Changes to an antibody Fv against bacterial small ribosomal subunit protein uS17

Target, uS17: MATKAEVTGVVVSSKMEKSVVVAVQRQVRHPLYGKIQRRTSRFVAHNTVDDIKVGDRVSLAETRPLSRRKRWVVTRVIERAK

Starting Fv, with heavy (HC) and light (LC) chains each numbered sequentially: VH: QVQLQESGPGLVKPSETLSLTCTVSGGSIIGRYISAGWIRQPPGKGLEWIGSIFDVDNADYNPSLKSRVTISVDTSKNQFSLKMNSMTAADTAVYYCARESGYIDANGIVLPTVIFDYWGQGTLVTVSS VL: QSALTQPPSVSGAPGQRVAISCTGSSANIGGGQDVHWYQQLPRTAPKLLIYGNDQRASGVPDRFSGSQSGTSASLVITGLQPEDEADYFCQSVDLDLDADVFGTGTKVTVL

Here is the predicted structure of the unmutated complex.
Amino acid sequence: MATKAEVTGVVVSSKMEKSVVVAVQRQVRHPLYGKIQRRTSRFVAHNTVDDIKVGDRVSLAETRPLSRRKRWVVTRVIERAK
Amino acid sequence: QVQLQESGPGLVKPSETLSLTCTVSGGSIIGRYISAGWIRQPPGKGLEWIGSIFDVDNADYNPSLKSRVTISVDTSKNQFSLKMNSMTAADTAVYYCARESGYIDANGIVLPTVIFDYWGQGTLVTVSS
Amino acid sequence: QSALTQPPSVSGAPGQRVAISCTGSSANIGGGQDVHWYQQLPRTAPKLLIYGNDQRASGVPDRFSGSQSGTSASLVITGLQPEDEADYFCQSVDLDLDADVFGTGTKVTVL
């Protein structure tokens, strides 16, 4: 049984050692009007993938906390930036 | 209904160590997206994050204070604490403990930012000789 | 030298609209870090008001709204009421400082 969420997003910063910032776009429903809205969230993720670059599309999974905000890990690169 | 209450001395001498405890009821201190921390407010001034504990042995600290601050948790008493060494008059402030969480979107995904969703009432700590 | 700057005070008559800016940088708001807002009534602890840039906390009237654009955020109070007289703080994360940062605070006065 999987207890961890997975999300995908695009790397927007890779300047930190062992960490990347990933922009995750999602559709959310407005609680009052029921309209679907797009929202972008910035996830800080632990990264051990070599040569990761801004613009790479990646998959993230939850992990035990490595810091208060670093609770995600890059599991794979889905598509390299051109 | 999470409730937090600070306890500790209201007066500390210069150069000595401040020790505060926060007792939490109605919720946990540490969890999947739950942490707990300390924020201070000098009289008539703004808020400064001191640090937060997010795992039994792990805390994040404000880098400007990190060299003299330690935060710890006692899960058996549902309490967490602040120790701040080398107190000076500039450290006179109201000290709040607060519970922290990531917040959840409509799809059940916990977003990676932290909100301070429950606060203690605050305790004034005066540093005076 | 706060990472998030707010006007020291704003004022309005009952029923009017006031706006509070929170100006940051590319290290925080401009780098995609959400903005949260806290209301601090006199002699009380801060209370969460707005989170995730624009979401109201439970029990917060809909006359409070938040927004974010570029490196700045804004809290707007419409239909200003006497009970809205308080200090308001924005909060975000600064990735260069590796710290939670609070804005300098804004006192709202109801005339």
């Amino acid at each position: 049984m999987a207890t961890k969420a997975e999300v995908t997003g695009v790397v927007v910063s890779s300047k930190m050692e062992k960490s990347v910032v990933v922009a995750v776009q999602r559709q959310v429903r407005h609680p009052l009007y029921g309209k679907i809205q797009r929202r972008t969230s910035r996830f800080v993720a632990h990264n051990t993938v070599d040569d990761i670059k801004v613009g790479d599309r990646v998959s993230l999974a939850e992990t035990r906390p490595l810091s208060r905000r670093k609770r995600w890990v890059v599991t794979r690169v889905i598509e390299r930036a051109k | 209904q999470v409730q937090l209450q600070e306890s500790g001395p209201g007066l500390v001498k210069p150069s000595e160590t401040l020790s505060l405890t926060c007792t939490v009821s109605g919720g946990s201190i540490i969890g999947r997206y739950i942490s707990a921390g300390w924020i201070r407010q000098p009289p008539g001034k703004g808020l400064e994050w001191i640090g937060s504990i997010f795992d039994v042995d792990n805390a994040d600290y404000n880098p400007s204070l990190k060299s003299r601050v330690t935060i710890s948790v006692d899960t058996s008493k549902n309490q967490f604490s602040l120790k701040m060494n080398s107190m000076t008059a500039a450290d006179t402030a109201v000290y709040y403990c607060a519970r922290e969480s990531g917040y959840i979107d409509a799809n059940g995904i916990v977003l990676p930012t932290v909100i301070f969703d429950y606060w203690g009432q605050g305790t004034l700590v005066t540093v005076s000789s | 030298q706060s990472a998030l700057t707010q006007p020291p005070s704003v004022s309005g008559a009952p029923g009017q609209r006031v706006a509070i800016s929170c100006t940051g940088s590319s290290a925080n708001i401009g780098g995609g870090q959400d903005v949260h807002w806290y209301q601090q009534l006199p002699r009380t602890a801060p209370k969460l008001l707005i989170y995730g840039n624009d979401q109201r906390a439970s029990g917060v009237p809909d006359r409070f709204s938040g927004s974010q654009s570029g490196t700045s955020a804004s809290l707007v109070i419409t239909g200003l009421q006497p009970e809205d007289e308080a200090d308001y703080f924005c909060q975000s994360v600064d990735l260069d400082l590796d710290a939670d940062v609070f804005g300098t605070g804004t006192k709202v006065t109801v005339l």

All structures and binding effects below were a prediction model's estimates, presumably reasonable but never measured.

1. The binder bearing HC R32K and D60K was predicted to engage the target far less tightly than the starting design. HC R32, in CDR-H1, had formed a salt bridge with target E62 and a backbone hydrogen bond to target R71. HC D60, in CDR-H2, had rested against target R68 and hydrogen-bonded to its backbone. The variant could not be placed reliably, so repulsion between HC K60 and that arginine was only a possible cause.

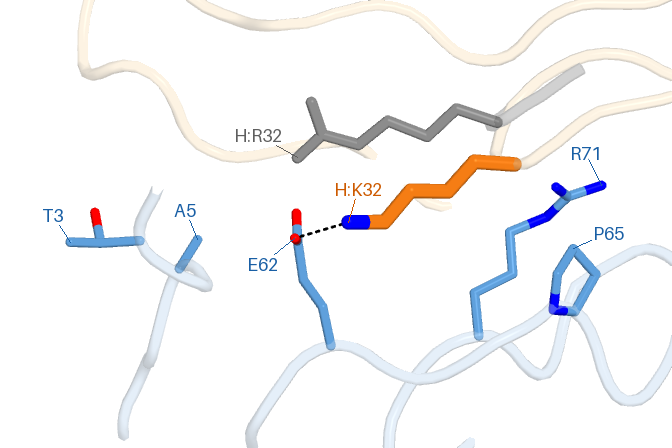
HC R32K near target E62, P65 and R71, with the old side chain gray, the new one orange and target residues blue. Dashes in these pictures mark polar contacts in a single prediction; the text follows the consensus of the predictions, so the two can differ.

2. HC I34F and D60N with LC L95S: strongly unfavorable for predicted binding. HC I34 had made no consistent contact, and LC L95 had only grazed target V21 and R69. HC D60N removed a negative charge beside target R68, but with no dependable model of the complex, its effect could not be separated from the others.

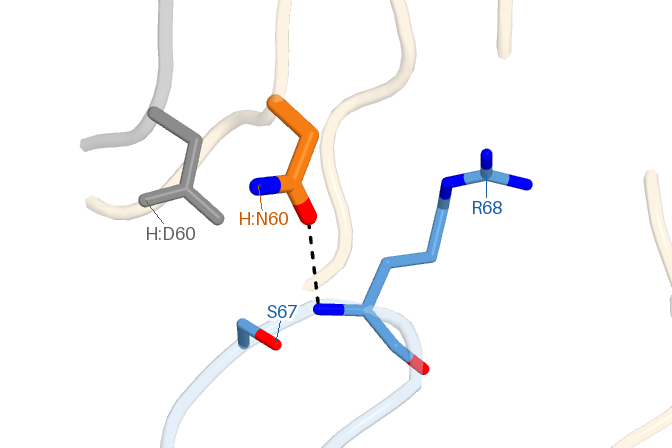
HC D60N beside target S67 and R68.

3. The model suggested that HC F54N, I109P and V114H left affinity far lower than before. HC F54 had lain along target P65 through R68. In CDR-H3, HC I109 had covered target V7 and F43, while HC V114 had brushed target R68. The new contacts were uncertain, though loss of nonpolar packing at both patches was a plausible explanation.

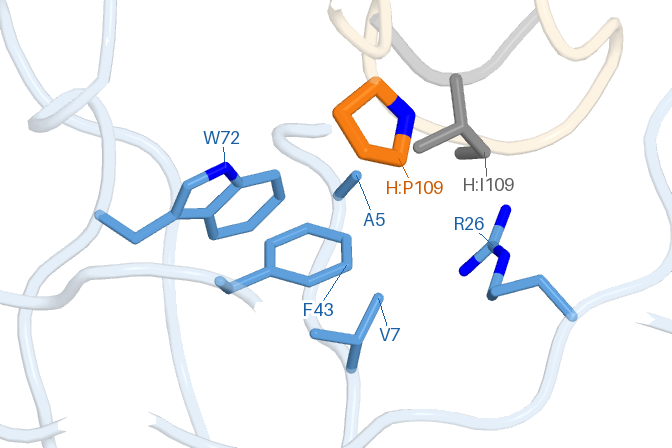
HC I109P with target V7, F43 and W72.

4. HC G31L and L111I versus the working design, in predicted binding: advantage to the working design. HC G31 had been at the fringe of target R71, and HC L111 had sat against target R26 and F43. No reliable binding geometry emerged. Replacing glycine may have strained CDR-H1, or the β-branched isoleucine may have fitted less well than leucine.

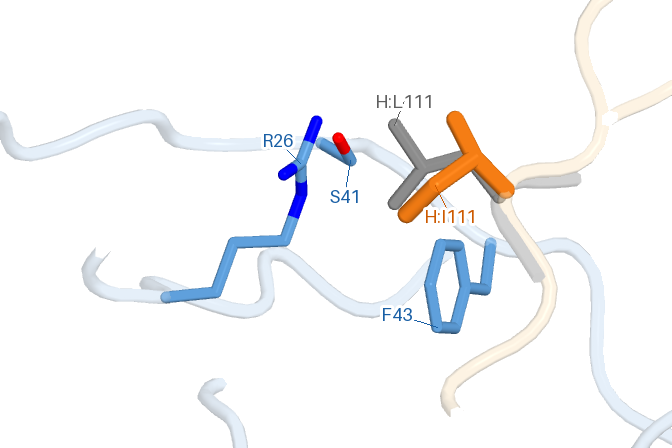
HC L111I with target R26, S41 and F43.

5. With HC R32K and S35K, the binder was expected to hold the target less tightly than the working design did. Its position on the target was unresolved. Lysine kept the charge of HC R32 but perhaps not its reach to target E62, and replacing HC S35, which had skimmed target R68, risked bringing like charges together.

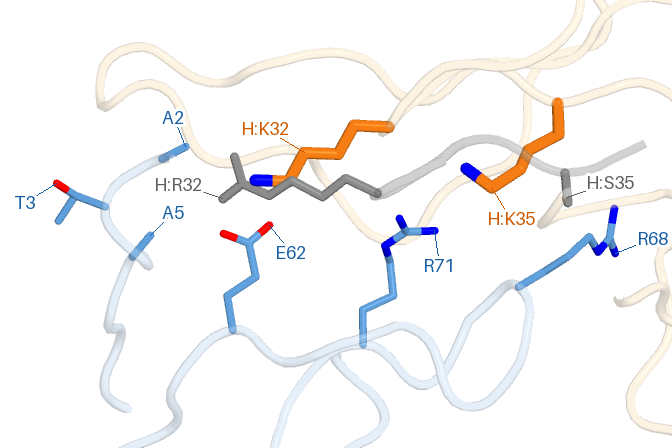
HC R32K and S35K with target E62, R68 and R71.

6. HC G31K with LC G31R: unfavorable for computed binding. The HC glycine had lightly touched target R71, and the LC glycine target R42. The variant gave no trustworthy arrangement, but both changes added bulk and positive charge near arginines, which probably suited this basic surface poorly.

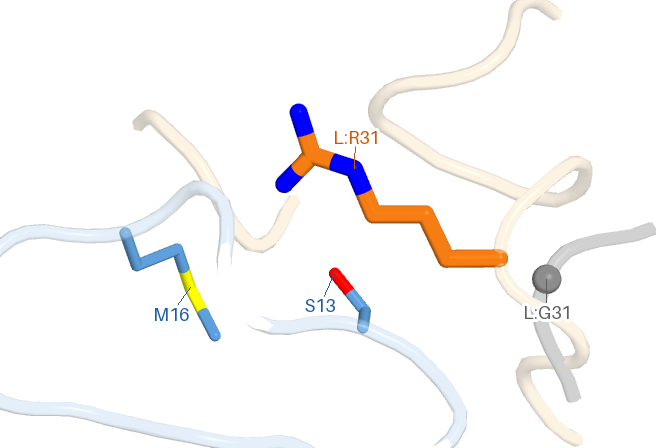
LC G31R with target S13 and M16.

7. According to the model, HC F54N, A106F and I109P lowered affinity. HC A106 had lain against target V28; whether phenylalanine could do so was unclear, as the complex was not confidently modelled. HC F54N and I109P recurred from variant 3, again suggesting a cost to disturbing the packing at target P65–R68 or V7 and F43, without isolating either change.

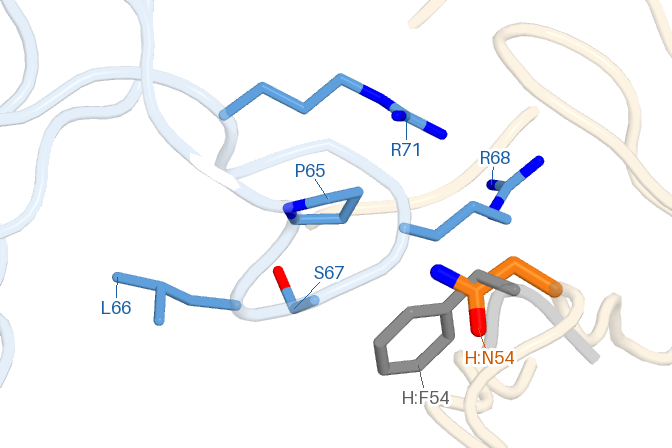
HC F54N beside target P65, L66, S67 and R68.

8. HC R32E and I109S with LC G31N, against the working design: the predicted advantage stayed with the working design. The variant's contacts could not be established. Chemically, it reversed the charge that had paired with target E62, shrank the hydrophobic partner of target V7 and F43, and added a side chain near target R42.

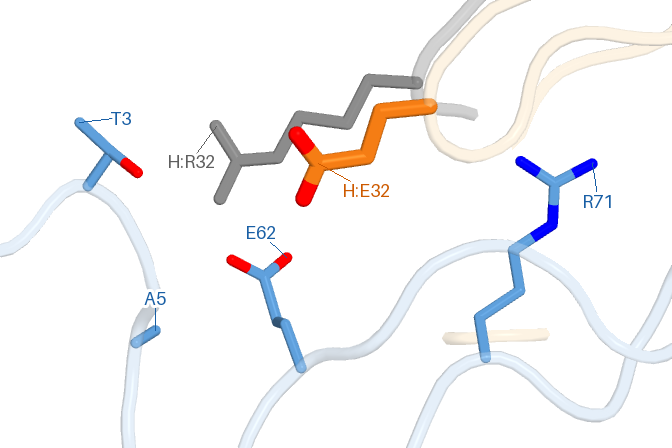
HC R32E near target E62 and R71, with the variant superimposed on the working design's pose.

9. The binder bearing HC S101Q, A106S and V110P was predicted to engage the target more tightly than the working design. HC V110 had only grazed target F43 and W72, whereas proline settled against W72 and may have stiffened CDR-H3. HC S106 gave up the contact with target V28, and HC position 101 had no stable contact before or after. Elsewhere, LC G31 gained a backbone-to-backbone hydrogen bond with target R42, LC G32 a backbone hydrogen bond to target S41, and LC D34 a salt bridge with target R39. All three changes entered the working design.

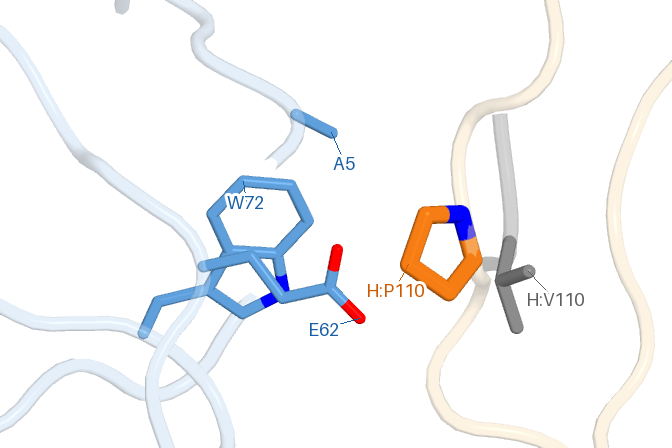
HC V110P with target A5, E62 and W72.

10. HC F54I and G102N: favorable for predicted binding. Isoleucine kept the phenylalanine's packing against target S67 and R68, though not P65, so an aromatic ring seemed unnecessary. HC N102 hydrogen-bonded to target R71, where glycine had made no lasting contact. HC P110 also reached target R71, while HC P112 left target F43. Both changes were carried forward.

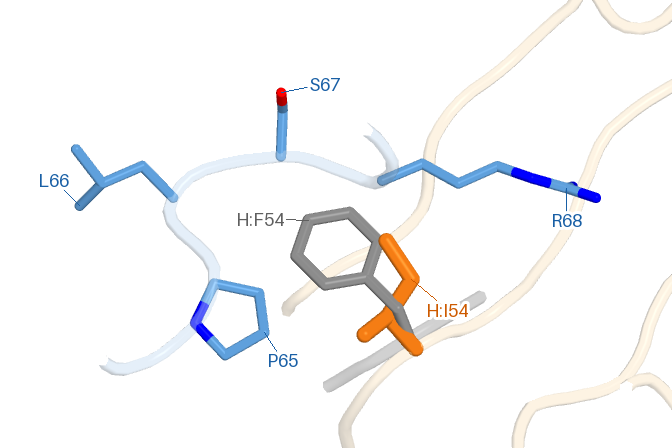
HC F54I beside target P65, L66, S67 and R68.

11. The model suggested that HC R32Y and Y33V with LC G31R left affinity much lower than before. HC R32 and Y33 had held target E62 through a salt bridge and a hydrogen bond, with the tyrosine also lying against target E62 and R71. LC G31 had bonded to the backbone of target R42. No convincing complex emerged, but removing both partners of target E62, or crowding the light-chain backbone contact, could have explained the drop.

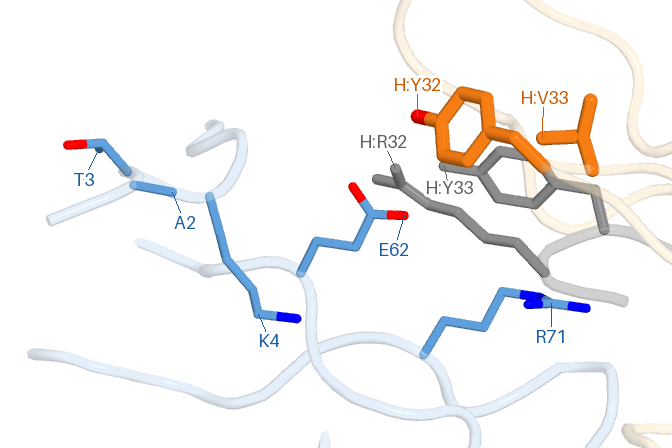
HC R32Y and Y33V with target E62 and R71.

12. HC R32Y, N107D and L111A versus the working design, in modelled binding: advantage to the working design. HC Y32 exchanged the salt bridge for packing against target E62 and R64 and a backbone hydrogen bond to target R71. HC D107 traded a hydrogen bond to the target Q27 backbone for a salt bridge with target R26 and contact with V28. HC A111 lost the leucine's hold on target R26 and F43. Amid other shifts, the losses at HC positions 32 and 111 may have outweighed the new ion pair.

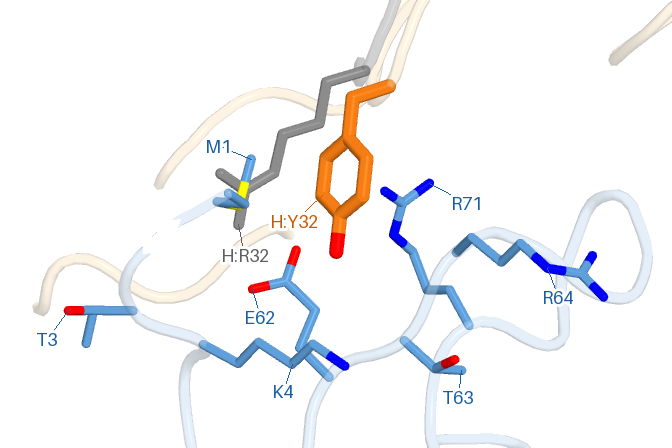
HC R32Y with target E62, R64 and R71.

13. Carrying HC R32E, L111F and F116Y, the binder was predicted to grip the target far less tightly than the working design did. HC E32 lost the salt bridge to target E62, presumably repelled, and merely brushed target A2 and R71. HC F111 retained contact with target R26 but not F43. HC Y116 turned a marginal contact with target R68 into a hydrogen bond, which apparently did not compensate.

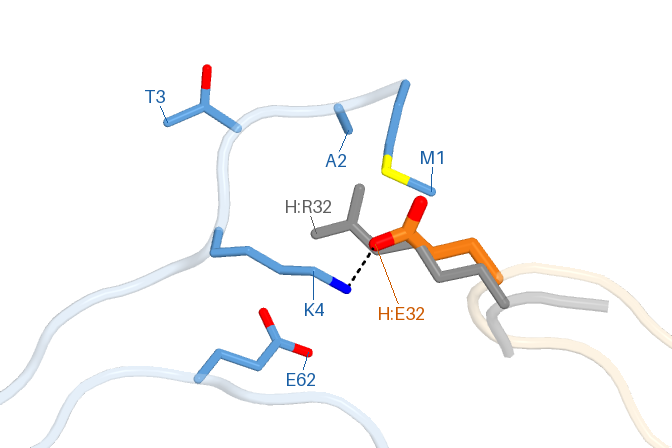
HC R32E with target A2, K4 and E62.

14. HC Y33R and P110L with LC S26N: no appreciable effect on predicted binding. HC R33 replaced the tyrosine's hydrogen bond and packing with a salt bridge to target E62, but HC R32 lost its own, suggesting a simple exchange of partners. HC L110 kept target R71 and W72, adding contact with target E62 and a backbone hydrogen bond to W72. LC position 26 remained at the edge of target R42. The changes were not kept.

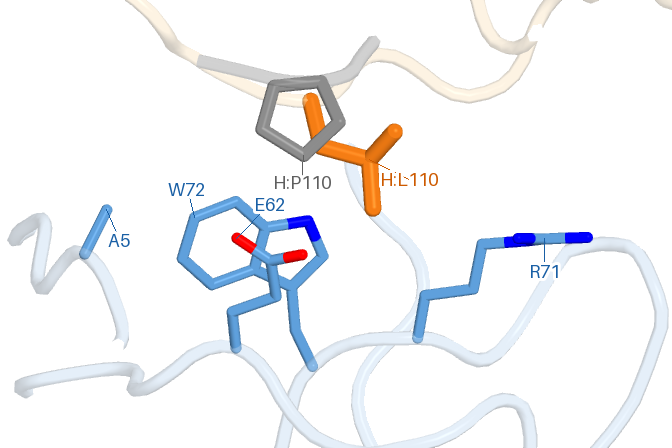
HC P110L with target E62, R71 and W72.

15. The model indicated that HC N58L, D60S and N102R left affinity higher than before. HC L58 swapped a hydrogen bond to the target P65 backbone for packing against P65 and S67. HC S60 still touched target R68 but lost the backbone hydrogen bond and the contact with target S67. HC R102 lay against target R71 in place of the earlier hydrogen bond, despite their like charges. LC D54 moved from target R39 to P31, and LC Q68 hydrogen-bonded to target R39. The leucine's packing may have helped, but the contacts did not fully explain the gain. All three changes were kept.

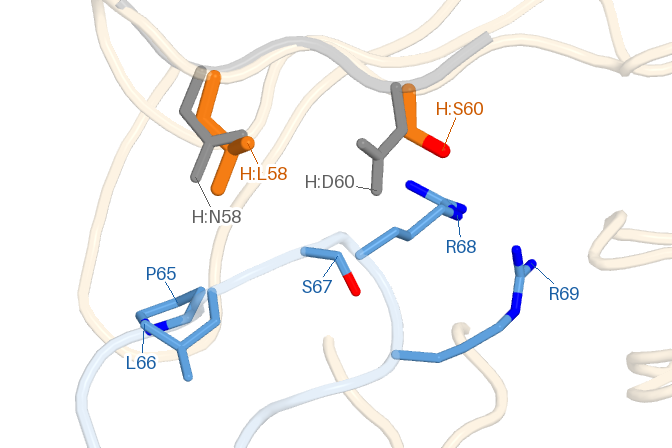
HC D60S and N58L along target P65 through R69.

Variant 15 was the best design overall, with far better predicted binding than the start. It carried HC F54I, N58L, D60S, S101Q, G102R, A106S and V110P, with the LC unchanged.

Final sequence: VH: QVQLQESGPGLVKPSETLSLTCTVSGGSIIGRYISAGWIRQPPGKGLEWIGSIIDVDLASYNPSLKSRVTISVDTSKNQFSLKMNSMTAADTAVYYCAREQRYIDSNGIPLPTVIFDYWGQGTLVTVSS VL: QSALTQPPSVSGAPGQRVAISCTGSSANIGGGQDVHWYQQLPRTAPKLLIYGNDQRASGVPDRFSGSQSGTSASLVITGLQPEDEADYFCQSVDLDLDADVFGTGTKVTVL

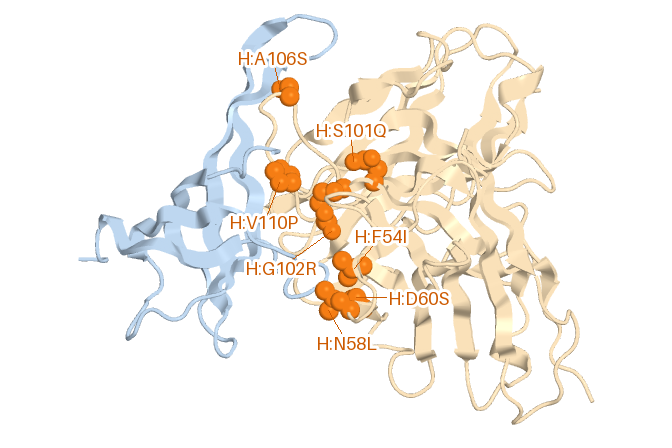
The final complex, with the target pale blue, the binder pale orange and side chains that differ from the start as orange spheres.

The predictions favored a binder that met this arginine-rich target with acidic side chains: HC E100 and LC D100 at target R68, LC D98 and D100 at target R69, HC D105 at target R26, and LC D34 at target R26 and R39. These positions were never varied, so their value was inferred from contacts alone. Target E62 appeared to want an arginine partner, supplied by HC R32 and supported by HC Y33.

They also favored well-fitted nonpolar side chains: HC I54 and L58 along the target P65–R68 loop, and HC I109, P110 and L111 over target V7, F43 and W72. Leucine appeared tolerable at HC position 110, as did serine at HC position 60.

Variants that replaced HC R32, I109, L111 or either chain's G31, or put asparagine at HC position 54, were all predicted to bind worse, although no change was tested alone. Added positive charge near target arginines was usually disfavored too, but HC R102 showed that the model could accept it where the side chain also packed against the target.